# Tuning an antibody Fv against a bacterial helix-turn-helix protein

We start with an antibody Fv whose loops sit against a largely helical patch of its target, a bacterial HTH cro/C1-type domain-containing protein.

Starting design: VH: QVQLQESGAELMKPGASVKLSCKTSGYTYSGGTMEWLKQRPGHGLEWVGEILFSLGNTKYNEKFKGRATFTADTSSNMAYMQLSSLTTEDSAIYYCARRPFRGPGALAYWGQGTSVTVSS VL: DIVMTQSPSSLSVSAGEKVTLSCKSSQSFPNSEYEKEIYAWYQQKPGQAPKLLIYGVSNRHSGVPDRFTGSGSGTDFTLTISSVQAEDLAVYYCQNSPMNTSTFGAGTKLELK

Target: MDILKTIRNEINKSGQSRYRIAKDTGIDQGQIHRIMEKNQSLYCETAEKLLEYFGYEITKKGSTHGKRGTKKG

The two are predicted to dock like this:
Amino acid sequence: MDILKTIRNEINKSGQSRYRIAKDTGIDQGQIHRIMEKNQSLYCETAEKLLEYFGYEITKKGSTHGKRGTKKG
Amino acid sequence: QVQLQESGAELMKPGASVKLSCKTSGYTYSGGTMEWLKQRPGHGLEWVGEILFSLGNTKYNEKFKGRATFTADTSSNMAYMQLSSLTTEDSAIYYCARRPFRGPGALAYWGQGTSVTVSS
Amino acid sequence: DIVMTQSPSSLSVSAGEKVTLSCKSSQSFPNSEYEKEIYAWYQQKPGQAPKLLIYGVSNRHSGVPDRFTGSGSGTDFTLTISSVQAEDLAVYYCQNSPMNTSTFGAGTKLELK
């Protein structure tokens, strides 16, 4: 998984302005600009915040999050 | 058909604390903010503050001087406001309202309001 | 502190009349592609919660009749109702919500003669 590419893709498809993302996350708007326009790398803390903002979580392969259904739907 | 359902009316004594709840239904992703507004009789709307569902970030109107506390449970789409050290000036209708994750950058969905009455 | 000043505080009009409500911010937010995103208008009918009418200065929220028009720039913003209907009797609030705060105007009460 390319974390930076995932974040850039989520920002593009969100339909939210970079201002709105900055307002919500507290991440500097200039940093969001550089992530998008300069493909700038970011600290793990910032990456985690953006991924969580877009609804991602980290799971280890083979982990179970809760109850299993009896069949796939 | 997003709906916000607020908890029932509260009758309180000065000095007490109250905890109001707001449940969102009809909304599958719990991102965006829940914001809290105060409206005293004969007065306009006053922003108390907000909580961002995804990250738990909070912002408060300084006028509430640490008396307001917001929490949220994203798994149940519940948000809460606790207001402590109540005075008669806190008697008002309190609305929860939601700025959605996608769509308008403003308060698109509103609860029906919770009346809080503080009297000796 | 930001102050949002609405005028007039109230007005009484006949059905079918055009009305213009004013909202002025005590501060501007220049050098920002988002300067319009922070403004909104709400309608509150008697006994009801507010409802979003206009966001981003001029965008009508879903289901809002096109007789409602928002406009403005800098510190001066207006809500225009091109032909007032009986159901438009309400208090109208403007809102400014920059990065870390949100402020509403005191409201304009619209009454029908």
């Amino acid at each position: 998984m390319d974390i930076l590419k995932t974040i850039r893709n989520e920002i593009n498809k969100s339909g939210q302005s970079r201002y709105r993302i900055a307002k919500d996350t507290g991440i500097d708007q200039g940093q969001i600009h550089r992530i998008m326009e300069k493909n700038q790398s970011l600290y793990c803390e910032t990456a985690e915040k953006l991924l969580e903002y877009f609804g991602y979580e980290i799971t280890k392969k083979g982990s179970t999050h809760g109850k299993r259904g009896t069949k796939k739907g | 058909q997003v709906q916000l359902q607020e908890s029932g009316a509260e009758l309180m004594k000065p000095g007490a604390s109250v905890k109001l709840s707001c449940k969102t239904s009809g909304y599958t992703y719990s991102g965006g903010t829940m914001e809290w507004l105060k409206q005293r009789p004969g007065h306009g709307l006053e922003w108390v503050g907000e909580i961002l569902f995804s990250l738990g970030n909070t912002k408060y109107n300084e006028k509430f001087k640490g008396r307001a506390t917001f929490t949220a449970d994203t798994s149940s789409n519940m948000a809460y406001m606790q207001l402590s050290s109540l005075t008669t000036e806190d008697s008002a209708i309190y609305y929860c309202a939601r700025r959605p994750f996608r769509g308008p950058g403003a308060l698109a969905y509103w609860g029906q309001g919770t009346s809080v009455t503080v009297s000796s | 502190d930001i102050v949002m000043t609405q005028s007039p505080s109230s007005l009484s009009v006949s059905a079918g009349e055009k009305v213009t409500l004013s909202c002025k911010s005590s501060q501007s937010f220049p050098n920002s592609e988002y300067e319009k995103e922070i403004y909104a208008w709400y309608q509150q009918k008697p006994g009801q919660a507010p409802k979003l009418l206009i966001y981003g200065v001029s965008n009508r929220h879903s289901g809002v009749p096109d007789r409602f028009t928002g406009s403005g720039s800098g510190t001066d913003f207006t809500l225009t109702i091109s032909s007032v209907q009986a159901e438009d009797l309400a208090v109208y609030y403007c809102q400014n919500s920059p990065m870390n705060t949100s402020t509403f105007g005191a409201g304009t009460k619209l009454e029908l003669k």

Numbering runs sequentially along each chain; binder residues are marked VH or VL, and all others are the target's. The structures and the direction of each binding change are computed predictions, unconfirmed by measurement.

VH Leu52, VH Leu55 and VH Phe101 gather around target Tyr53, while the backbone of CDR-H3 hydrogen-bonds to Arg20. VL Tyr34, VL Ile38 and VL Met99 rest against a second target tyrosine, Tyr19.

## 1. VH Arg102Phe

VH Arg102Phe is predicted to destabilize the complex severely. The original CDR-H3 arginine only grazes Ser14 and Arg20, yet with phenylalanine the Fv cannot be placed reliably. Such sparse contacts don't explain the loss.

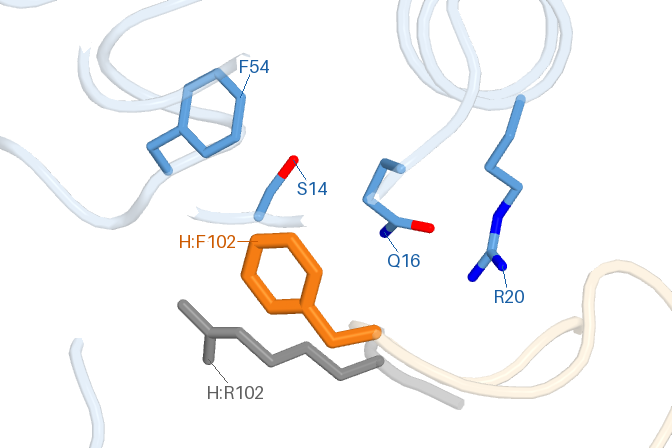
VH Arg102Phe, with the old side chain gray, the new one orange, and target Ser14, Gln16, Arg20 and Phe54 blue. Throughout, dashed lines are the polar contacts of just the one model drawn; some don't hold up in repeat predictions, and the text doesn't count them.

## 2. VL Tyr34Asp

With VL Tyr34Asp, predicted affinity is essentially unchanged. The CDR-L1 tyrosine lies against Tyr19 and Gln29; aspartate keeps the first contact and hydrogen-bonds to Gln29. It looks like an even trade, and the tyrosine stays.

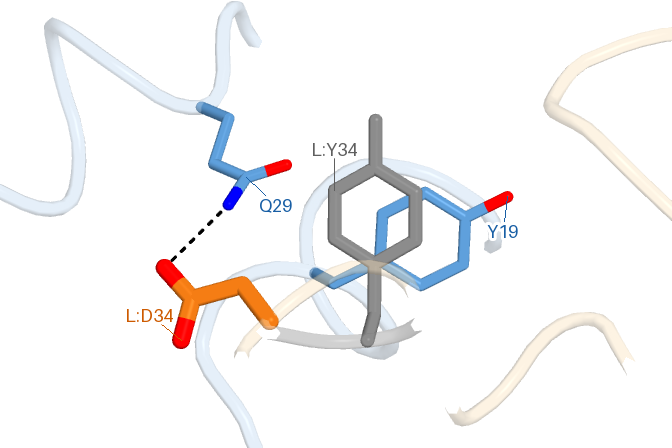
VL Tyr34Asp beside target Tyr19 and Gln29.

## 3. VH Arg99Thr

VH Arg99Thr ranks worse. This CDR-H3 arginine forms a salt bridge with Asp24 but sits near the like charges of Arg20 and Lys23. Threonine instead touches and hydrogen-bonds to Arg20, and the Fv shifts. VH Glu35 and VH Glu50 gain salt bridges to Lys23, but VH Leu52 and VH Leu55 lose some packing, which may matter more.

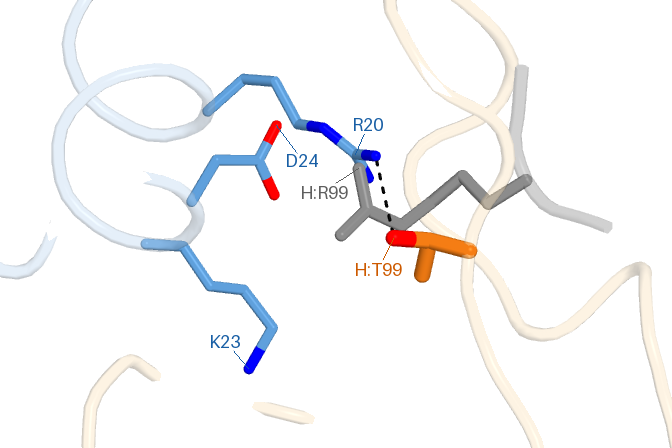
VH Arg99Thr with target Arg20, Lys23 and Asp24.

## 4. VH Arg99Val

VH Arg99Val ranks level with the working design and is not kept. Valine only brushes Arg20, so the salt bridge and the repulsion disappear together, perhaps cancelling out.

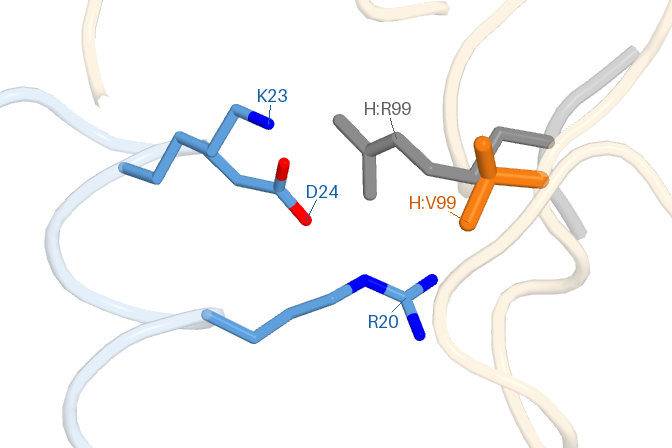
VH Arg99Val with target Arg20, Lys23 and Asp24.

## 5. VH Phe101His

Predicted affinity decreases with VH Phe101His. In CDR-H3, the phenylalanine nestles against Tyr53 and Phe54 while its backbone hydrogen-bonds to Gln16 and Arg20. Histidine retains only Tyr53, and VH Leu52 and VH Leu55 lose contact with that ring. A smaller, more polar side chain seems ill suited to this aromatic patch.

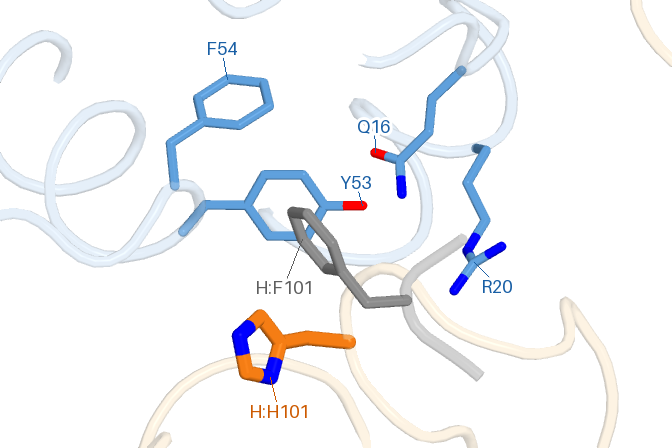
VH Phe101His among target Gln16, Arg20, Tyr53 and Phe54.

## 6. VL Pro98Gly

VL Pro98Gly is predicted to stabilize the complex and enters the working design. The CDR-L3 proline hardly reaches Tyr19 and Lys23, whereas glycine makes a backbone hydrogen bond to Lys23. Removing the ring plausibly lets the backbone turn toward the lysine.

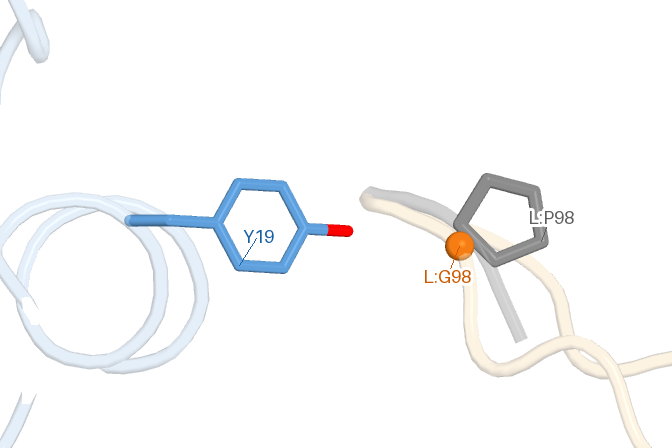
VL Pro98Gly near target Tyr19.

## 7. VL Tyr34Asp

VL Tyr34Asp, now alongside VL Gly98, ranks better and is carried forward. Both side chains contact Tyr19, so the differences lie elsewhere. VL Glu37 gains packing against Ser17, Tyr19 and Arg20, although VH Pro100 loses a hydrogen bond and VH Arg102 a salt bridge. The loop may simply seat better here. Notice that a neutral change can become useful in a new background.

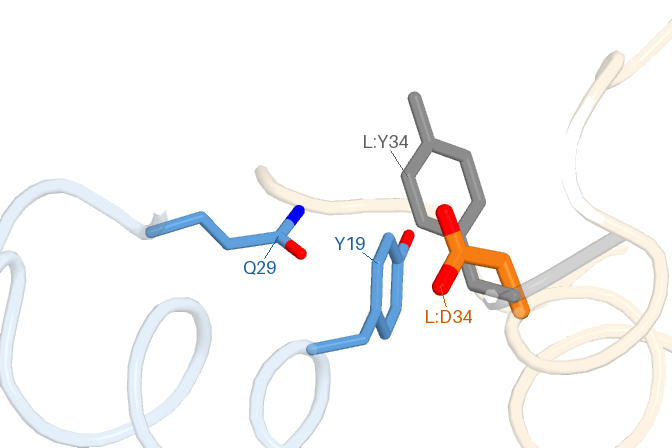
VL Tyr34Asp with target Tyr19 and Gln29.

## 8. VL Asp34Glu

VL Asp34Glu leaves predicted affinity about where it is. Either acid leans on Tyr19, and the extra methylene brings no clear benefit, despite a new contact between VL Glu33 and Ser17. Aspartate stays.

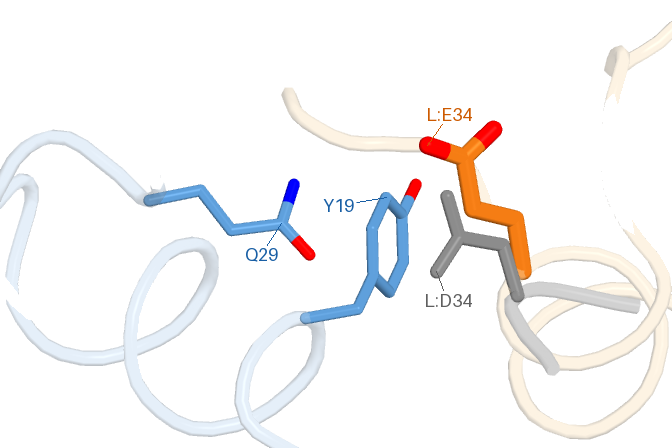
VL Asp34Glu beside target Tyr19 and Gln29.

## 9. VL Glu37Gln

VL Glu37Gln is predicted to destabilize the complex. Glutamine preserves this CDR-L1 residue's packing against Ser17, Tyr19 and Arg20, but loses the hydrogen bond to Ser17 and the salt bridge to Arg20. The shapes are so similar that those polar interactions probably make the difference.

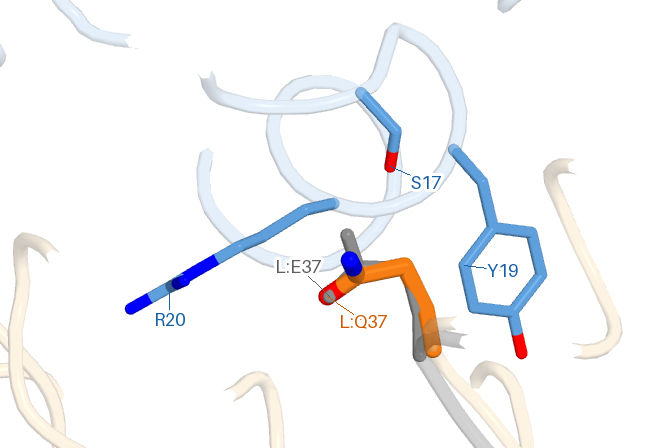
VL Glu37Gln with target Ser17, Tyr19 and Arg20.

## 10. VH Gly105Lys

With VH Gly105Lys, predicted affinity decreases sharply. The CDR-H3 glycine skims Arg20; lysine just reaches Gly15 and Ser17. The Fv moves, and VH Phe101 and VH Gly103 lose their backbone bonds to Arg20. A long, positive side chain likely disturbs the loop's hold on that arginine.

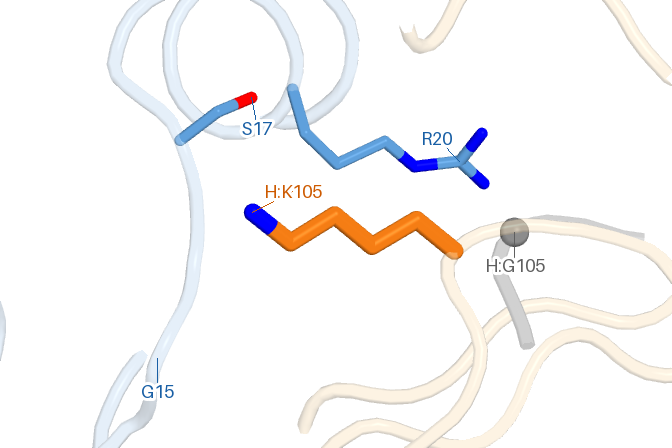
VH Gly105Lys near target Gly15, Ser17 and Arg20.

## 11. VH Leu55His

VH Leu55His ranks far worse. The CDR-H2 leucine fits among Thr25, Lys49, Glu52 and Tyr53, while histidine makes only glancing contact with Lys49 and Glu52. VH Leu52 and VH Ser54 also leave Tyr53, and VH Asn57 loses its bond to Asp24. Leucine's nonpolar shape appears to seat the whole loop.

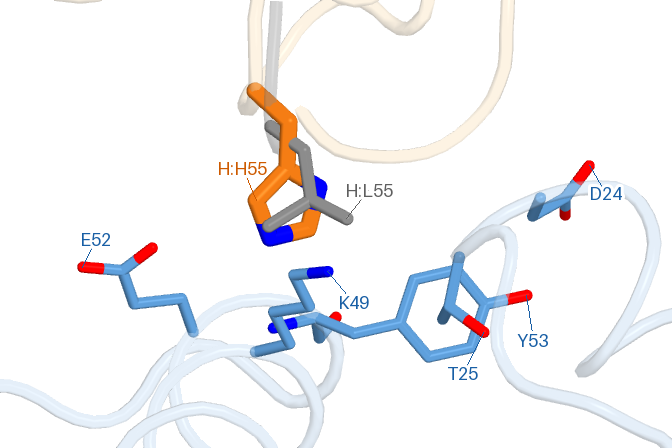
VH Leu55His among target Asp24, Thr25, Lys49, Glu52 and Tyr53.

## 12. VH Leu52Arg

VH Leu52Arg is predicted to destabilize the complex greatly. This CDR-H2 leucine spans Asp24 and Tyr53. Arginine stays against Asp24 and hydrogen-bonds to its backbone, but gives up Tyr53, as does VH Ser54, and VL Glu37 loses its salt bridge. New hydrogen bonds apparently cannot repay those losses.

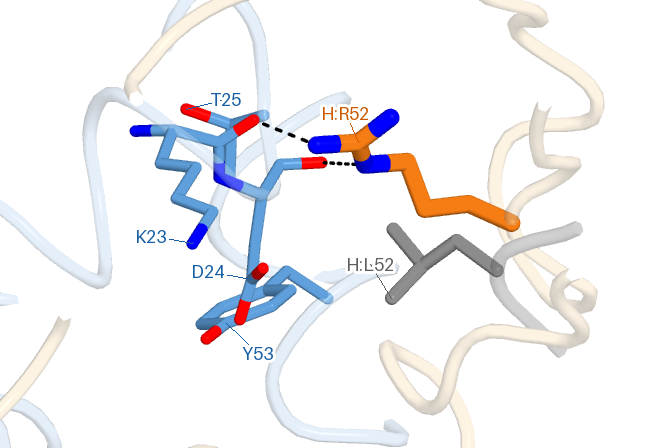
VH Leu52Arg with target Lys23, Asp24, Thr25 and Tyr53.

## 13. VH Phe101Ile

VH Phe101Ile ranks worse. Isoleucine still touches Tyr53 and Phe54, but its backbone bonds to Ser14 in place of Gln16 and Arg20, and VH Gly103 releases Arg20 too. Taken with histidine, this suggests that phenylalanine's shape positions the backbone in a way hydrophobicity alone does not.

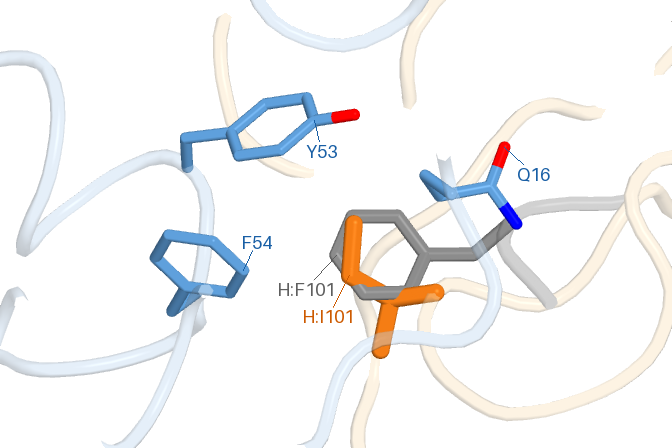
VH Phe101Ile beside target Gln16, Tyr53 and Phe54.

## 14. VH Arg99Pro

Predicted affinity increases with VH Arg99Pro, which joins the working design. Proline rests against Arg20, shedding both the repulsion and the Asp24 salt bridge. VH Tyr29 gains contacts with Glu52, Tyr53 and Phe54, though VH Leu55 slips off Tyr53. Threonine and valine also remove the charge, without benefit, so proline's backbone constraint or the newer background may be what helps.

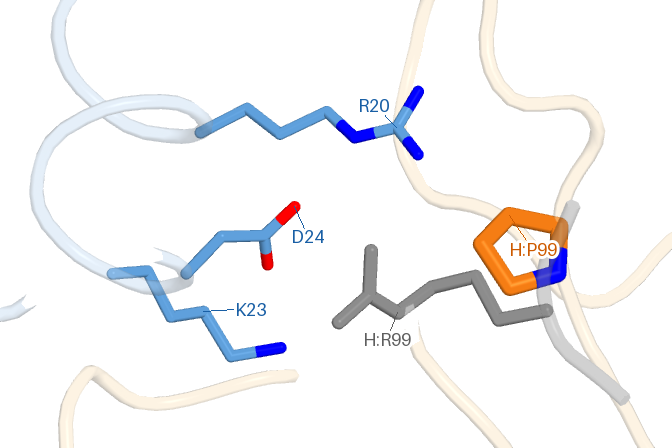
VH Arg99Pro with target Arg20, Lys23 and Asp24.

## 15. VH Gly105Asp

VH Gly105Asp ranks about the same, so glycine remains. Where glycine scarcely meets Arg20, aspartate presses against it and forms salt bridges with both Arg20 and Lys23. However, VH Pro104 and VL Ser97 lose backbone hydrogen bonds. Those losses, plus the cost of stripping water from charges, may offset the gain.

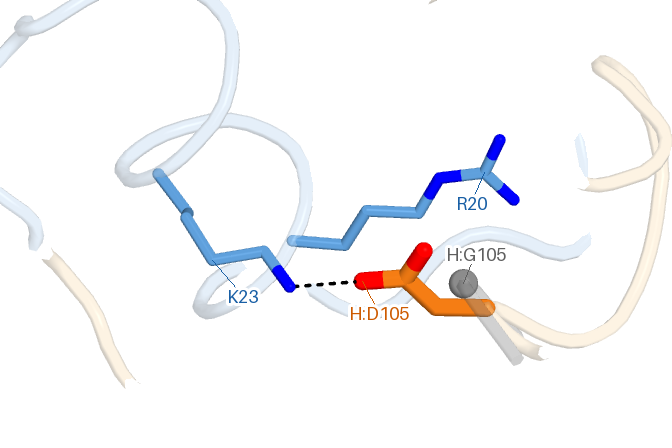
VH Gly105Asp beside target Arg20 and Lys23.

## What this target wants

The best design carries VL Tyr34Asp/Pro98Gly and VH Arg99Pro. It ranks far better than the start, with a confidently predicted interface.

Final design: VH: QVQLQESGAELMKPGASVKLSCKTSGYTYSGGTMEWLKQRPGHGLEWVGEILFSLGNTKYNEKFKGRATFTADTSSNMAYMQLSSLTTEDSAIYYCARPPFRGPGALAYWGQGTSVTVSS VL: DIVMTQSPSSLSVSAGEKVTLSCKSSQSFPNSEDEKEIYAWYQQKPGQAPKLLIYGVSNRHSGVPDRFTGSGSGTDFTLTISSVQAEDLAVYYCQNSGMNTSTFGAGTKLELK

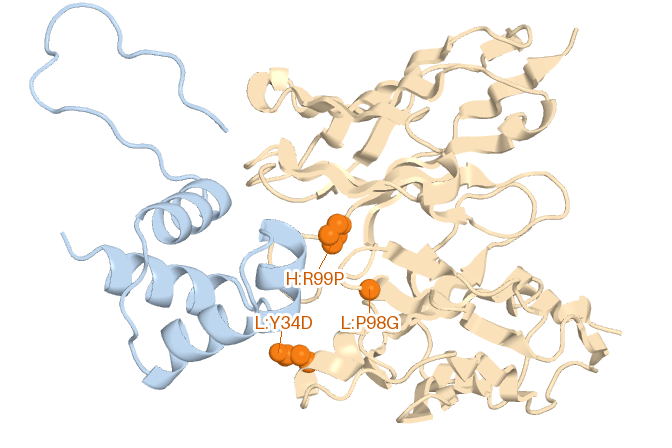
The final complex, with the target pale blue, the binder pale orange and the changed side chains as orange spheres.

Around target Tyr53 and Phe54, the predictions favor well-fitted nonpolar side chains: leucine at VH 52 and VH 55, and phenylalanine at VH 101, with VH Tyr29 alongside. Around Arg20, they favor a CDR-H3 that offers backbone hydrogen bonds, with proline at VH 99 and glycine or aspartate at VH 105. Near Ser17, Tyr19 and Lys23, they favor an acid at VL 34, glutamate at VL 37 and glycine at VL 98.

They argue against arginine at VH 52, histidine at VH 55, threonine at VH 99, histidine or isoleucine at VH 101, phenylalanine at VH 102, lysine at VH 105 and glutamine at VL 37. On this surface, an added salt bridge brings no predicted gain when it costs existing packing or backbone bonds.